Q: The target is a LysR substrate-binding domain-containing protein from an unclassified Clostridium, possibly just one domain of it: MYLLVTDKYLKNCFGPDFSHVKSILISTGRIQVLEPCNFLLNKTGNTIRSAMNSIFQSEKMAVKVGVESNNLETLYNLCINHYGCTVYPGNFLSDRKLTDNLNVIQLNYPSASYALGIGYMNGHYLSNAAKELIRLMEG

The starting binder is a nanobody, numbered sequentially along its chain: DVQLVESGGGVVQPGGSLRLSCVASGYTVSDMFLGWYRQAPGKEREKVAHITRSSHTNYADSAKGRFTISRDESKNTVYLQMNSLRPEDTAAYYCRAFNLRDDDRYWGQGTLVTVSS

A: All structures here are models, so every effect on binding is a prediction rather than a measurement.

Q: What does isoleucine in place of the binder's His56, in CDR2, do?

A: It ranks far worse than the parent, the best design so far. Histidine hydrogen-bonds to the backbone of target Asn12 and rests against Phe14 and Gly15. Isoleucine, with no polar group, keeps only the Gly15 contact, and the binder's Asp103 also loses its salt bridge to target Arg30.

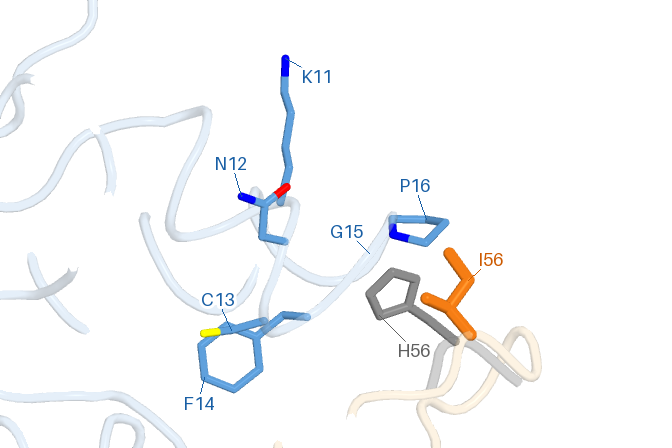
Isoleucine in place of His56 near target Asn12, Phe14 and Gly15, with the old side chain gray, the new one orange and target residues blue. In every panel, a dashed line is a polar contact in that particular model; the discussion ignores those that don't recur across predictions.

Q: And asparagine in place of His56?

A: Predicted binding is much weaker. Asparagine still meets target Phe14 and Gly15, but its hydrogen bond goes to the backbone of Gly15 instead of Asn12. Polarity alone seems insufficient; histidine's reach or ring shape may matter.

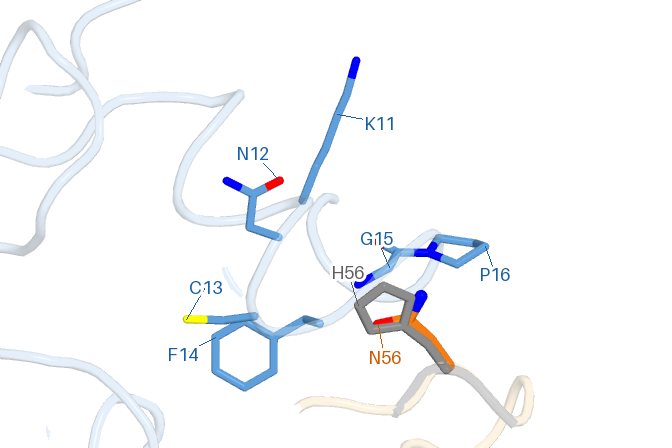
Asparagine in place of His56, near target Asn12, Phe14 and Gly15.

Q: What about tyrosine in place of Asn58, also in CDR2?

A: This mutation is predicted to diminish binding sharply. Asparagine makes another hydrogen bond to the backbone of target Asn12, whereas tyrosine finds no lasting contact. Its long ring probably cannot put a donor where the short amide does.

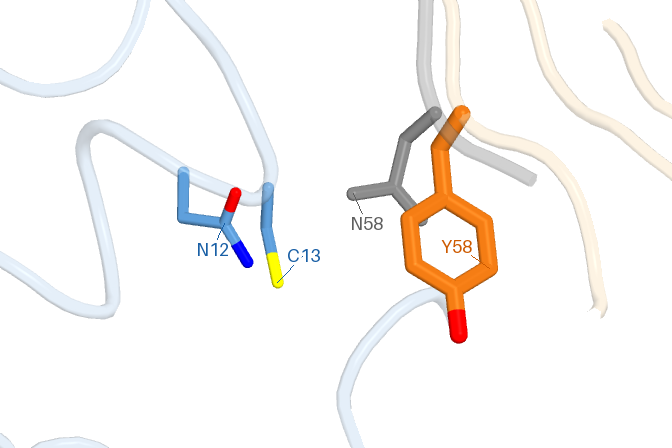
Tyrosine in place of Asn58, near target Asn12 and Cys13.

Q: How does lysine in place of Arg105, in CDR3, fare?

A: It ranks about level with the parent, which stays. Like arginine, lysine lies against target Gln32, forms a salt bridge with Glu35 and hydrogen-bonds to the backbone of Glu59. Either long, positive side chain appears to serve.

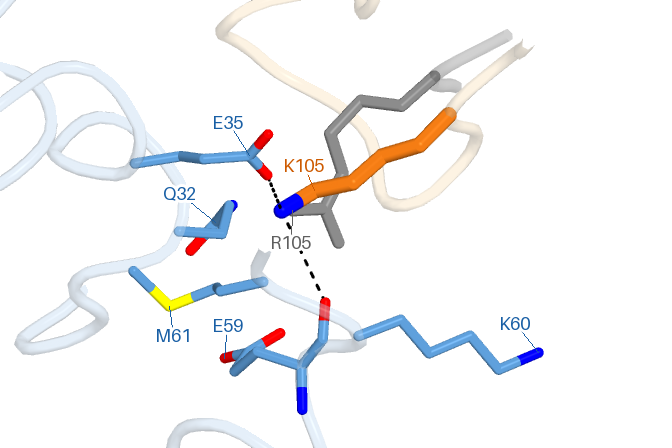
Lysine in place of Arg105, near target Gln32, Glu35 and Glu59.

Q: What happens with asparagine in place of Thr52, in CDR2?

A: The design ranks far worse. Threonine sits against target Phe14, and asparagine trades that contact for a hydrogen bond to the same residue's backbone. The close fit of a small, branched side chain is probably worth more here.

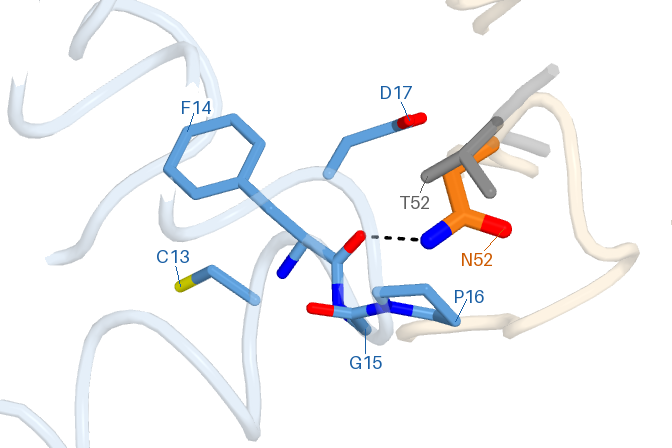
Asparagine in place of Thr52, near target Phe14 and Asp17.

Q: And threonine in place of Ser54, in the same loop?

A: Predicted binding is essentially unchanged, so serine stays. Serine nestles against target Pro16, while threonine only grazes Pro16 and Asp17. The extra methyl group seems tolerated without adding anything useful.

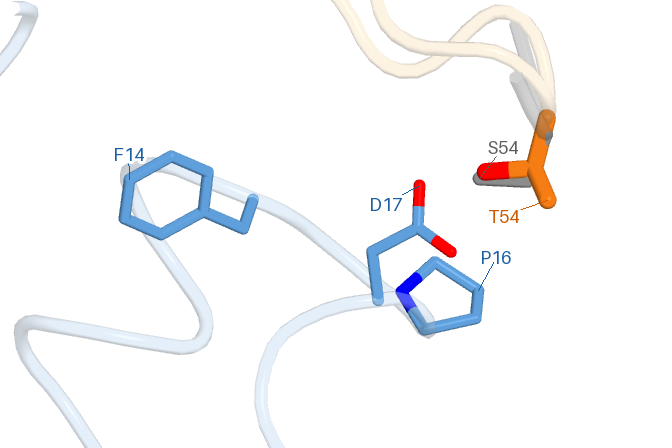
Threonine in place of Ser54, near target Pro16 and Asp17.

Q: What does arginine in place of Phe33, in CDR1, do?

A: Predicted binding is far weaker. Phenylalanine lies against target Phe14 and Asp17; with arginine, the binder has no reliable modeled position, so new contacts cannot be read. Although Asp17 offers an opposite charge, the site likely needs the nonpolar ring beside Phe14.

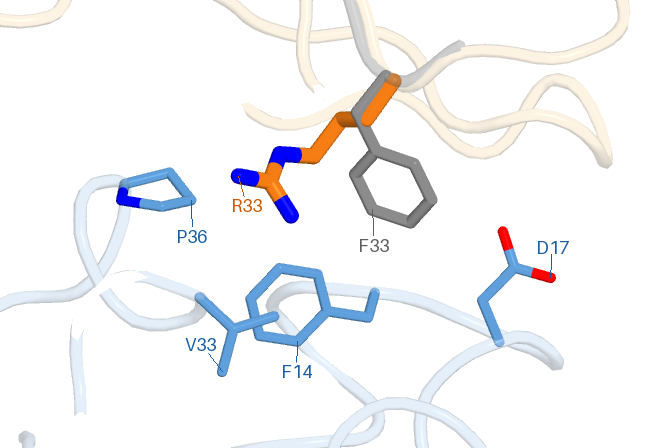
Arginine in place of Phe33, near target Phe14, Asp17 and Val33.

Q: How about phenylalanine in place of Arg101, in CDR3?

A: It ranks much the same and is not kept. Arginine merely brushes target His20, and phenylalanine makes no persistent contact. This position seems to contribute little to the interface.

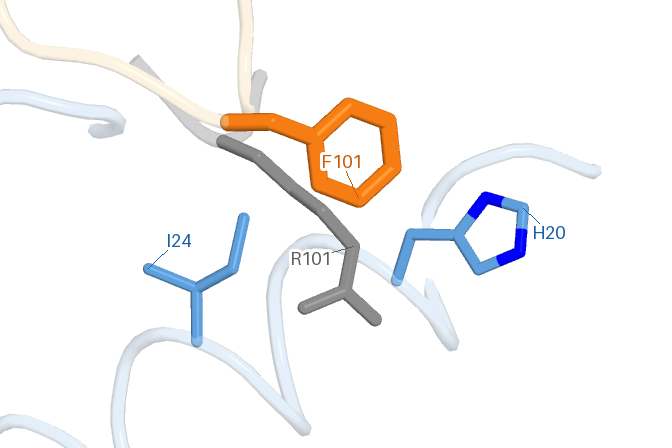
Phenylalanine in place of Arg101, near target His20 and Ile24.

Q: What follows from glutamate in place of Arg96, at the base of CDR3?

A: The mutation is predicted to diminish binding greatly. Arginine forms a salt bridge with target Glu35, and with glutamate the model yields no dependable arrangement of the complex. Replacing an attractive pair with two negative charges is a plausible cause.

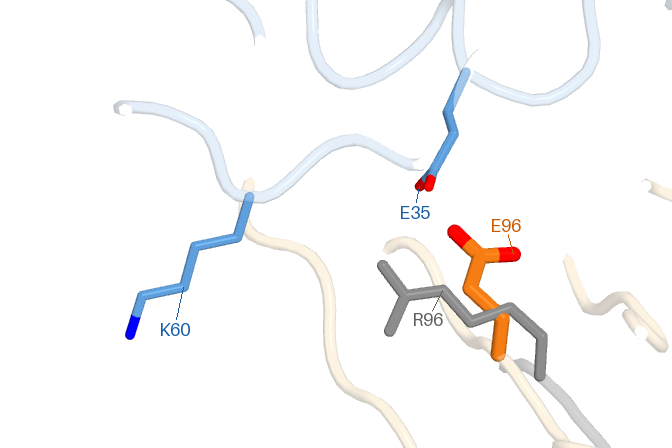
Glutamate in place of Arg96, near target Glu35 and Lys60.

Q: Back in CDR2, what about leucine in place of His56?

A: It ranks far below the parent. Histidine's hydrogen bond to target Asn12 and its contact with Phe14 vanish, and leucine only skims Lys11, Asn12 and Gly15. Isoleucine, asparagine and leucine all lose that bond, which suggests it is important.

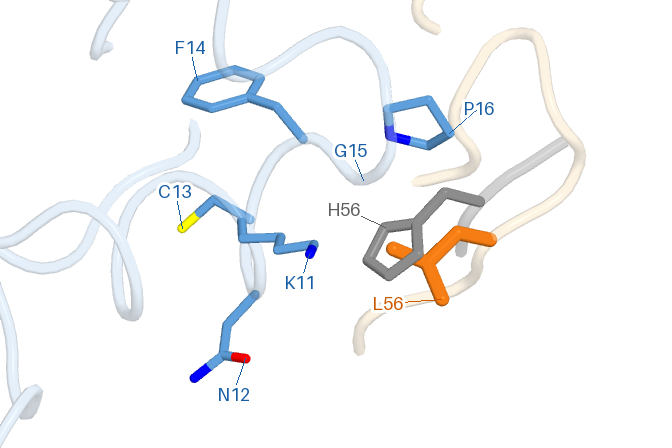
Leucine in place of His56, near target Lys11, Asn12 and Gly15.

Q: What does methionine in place of Asp103, in CDR3, do?

A: Predicted binding is stronger, and this design becomes the parent. Aspartate makes a salt bridge with target Arg30 and a hydrogen bond to Gln32. Methionine gives up both and settles against Ile24 and Gln32. The binder's Leu100 also reaches target Ile24, while its Phe98 shifts from target Pro36 to Gln32 and Val33. Covering this partly nonpolar helical surface apparently outweighs the polar bonds, which must compete with water.

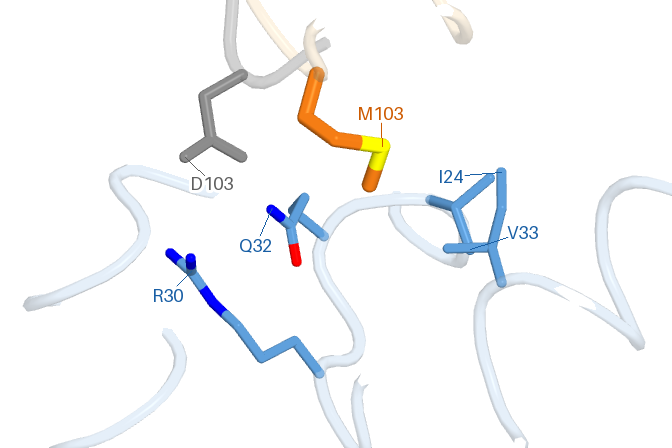
Methionine in place of Asp103, near target Ile24, Arg30 and Gln32.

Q: With Met103 carried forward, how does leucine in place of Thr52 fare?

A: It ranks much worse. In this parent, threonine both touches target Phe14 and hydrogen-bonds to Asp17. With leucine, no trustworthy placement of the binder emerges. Since polar asparagine also fares badly, size and shape may be the constraint: both replacements are larger and branch farther from the backbone.

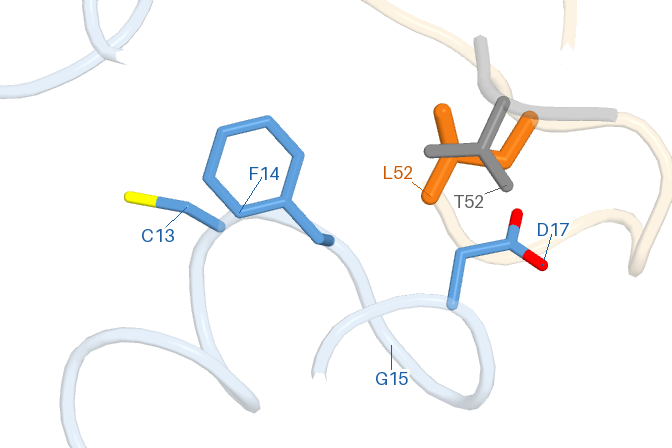
Leucine in place of Thr52, near target Phe14 and Asp17.

Q: And threonine in place of Leu100, in CDR3?

A: This is predicted to boost binding, and it joins Met103 in the new parent. Leucine contacts target His20 and Ile24. Threonine lets go of Ile24 but stays against His20 and adds a hydrogen bond to it. The binder's Arg53 also gains contact with that histidine, although its Arg105 loses the salt bridge to target Glu35. A small hydroxyl-bearing side chain seems a better partner for the polar ring, with the binder's Met103 already covering target Ile24.

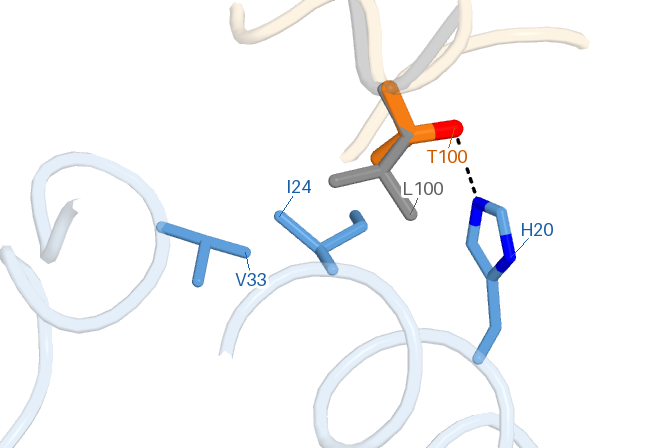
Threonine in place of Leu100, near target His20 and Ile24.

Q: What happens with glycine in place of Arg96?

A: Predicted binding is far weaker than the parent's. Glycine has no side chain to pair with target Glu35. The binder's Tyr37 picks up a hydrogen bond to that glutamate, but its Arg53 loses the salt bridge to target Asp17. Because removing the charge hurts as well as reversing it, the Arg96 salt bridge itself probably matters, though glycine may also loosen the loop.

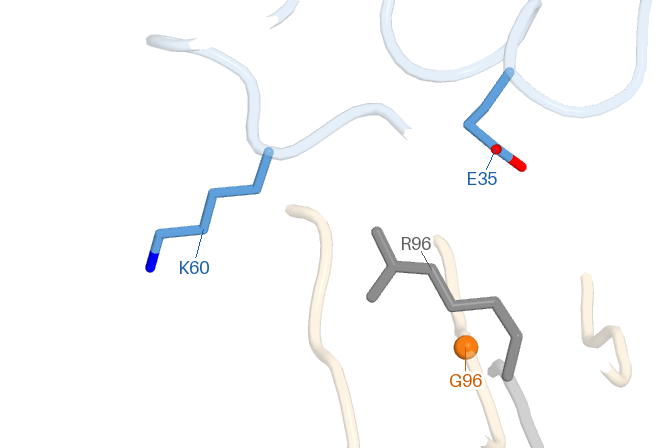
Glycine in place of Arg96, near target Glu35 and Lys60.

Q: How about phenylalanine in place of Arg105?

A: The design ranks far worse. In this parent, arginine lies against target Gln32 and holds Glu59 through a salt bridge and a backbone hydrogen bond. Phenylalanine touches Gln32 and Glu35 but makes neither bond, and again the binder's Arg53 loses its salt bridge to target Asp17. Given that lysine is tolerated earlier, this acidic patch appears to want a positive charge.

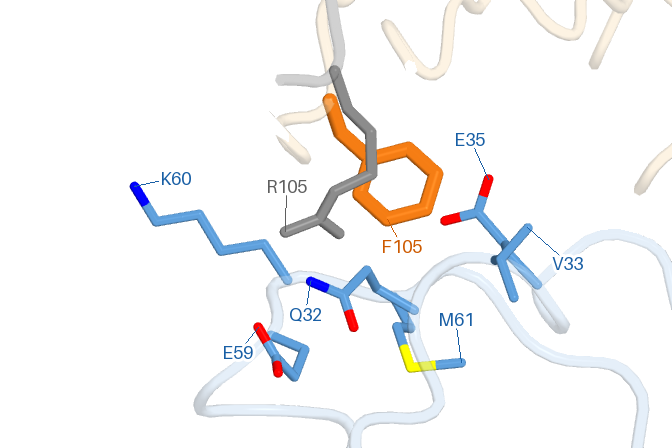
Phenylalanine in place of Arg105, near target Gln32, Glu35 and Glu59.

Q: And methionine in place of Phe98, in CDR3?

A: Predicted binding is about the same, so phenylalanine stays. The ring contacts target Gln32 and Val33, while methionine keeps only Val33, which the binder's Met103 now touches too. A nonpolar side chain seems sufficient, aromatic or not.

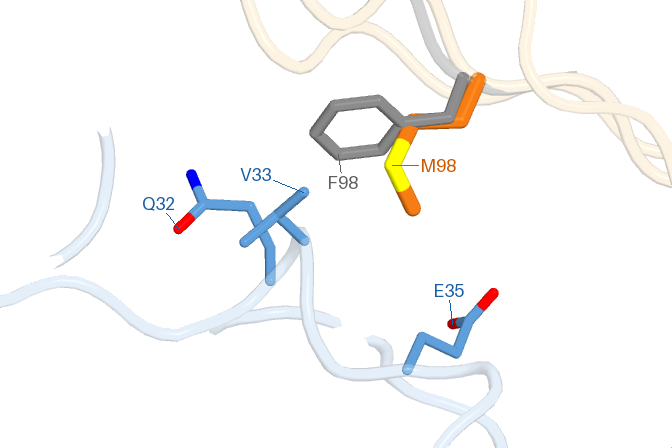
Methionine in place of Phe98, near target Gln32 and Val33.

Q: Which design is best overall?

A: The one with methionine in place of Asp103 and threonine in place of Leu100. It ranks far better than the start, and its interface is modeled with confidence: DVQLVESGGGVVQPGGSLRLSCVASGYTVSDMFLGWYRQAPGKEREKVAHITRSSHTNYADSAKGRFTISRDESKNTVYLQMNSLRPEDTAAYYCRAFNTRDMDRYWGQGTLVTVSS

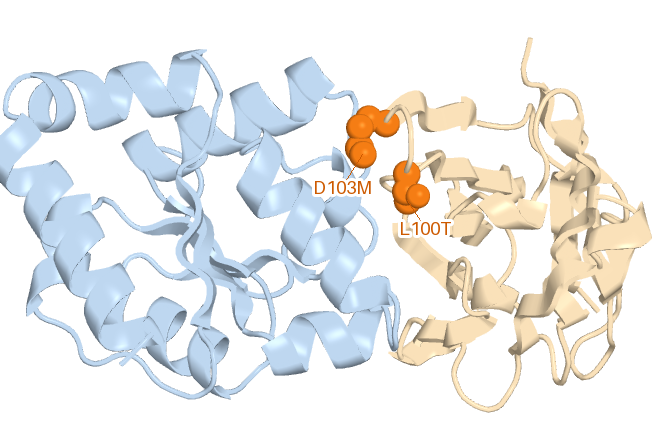
The whole final complex, with the target pale blue, the binder pale orange and the side chains that differ from the start as orange spheres.

Q: What does this target want from a binder?

A: The predictions favor keeping the binder's CDR1 and CDR2 closely fitted to the target stretch from Asn12 to Asp17. That means an aromatic Phe33 and a compact Thr52 against target Phe14, with His56 and Asn58 hydrogen-bonding to the backbone of target Asn12. The binder's Arg53 pairs with target Asp17, and His50 and the framework's Tyr37, Lys47 and Trp107 add contacts, though no trial tests these.

In CDR3, they favor positive charges facing the target's glutamates: Arg96 for Glu35, and arginine or perhaps lysine at 105 for Glu59. They also favor nonpolar Met103 against target Ile24, small polar Thr100 against target His20, and phenylalanine or methionine at 98 against target Val33. Binder positions 54 and 101 tolerate the mutations tried, without gain.

The changes to avoid in the binder, by these predictions, are arginine at 33, larger side chains at 52, replacing His56 or Asn58, and losing the positive charge at 96 or 105.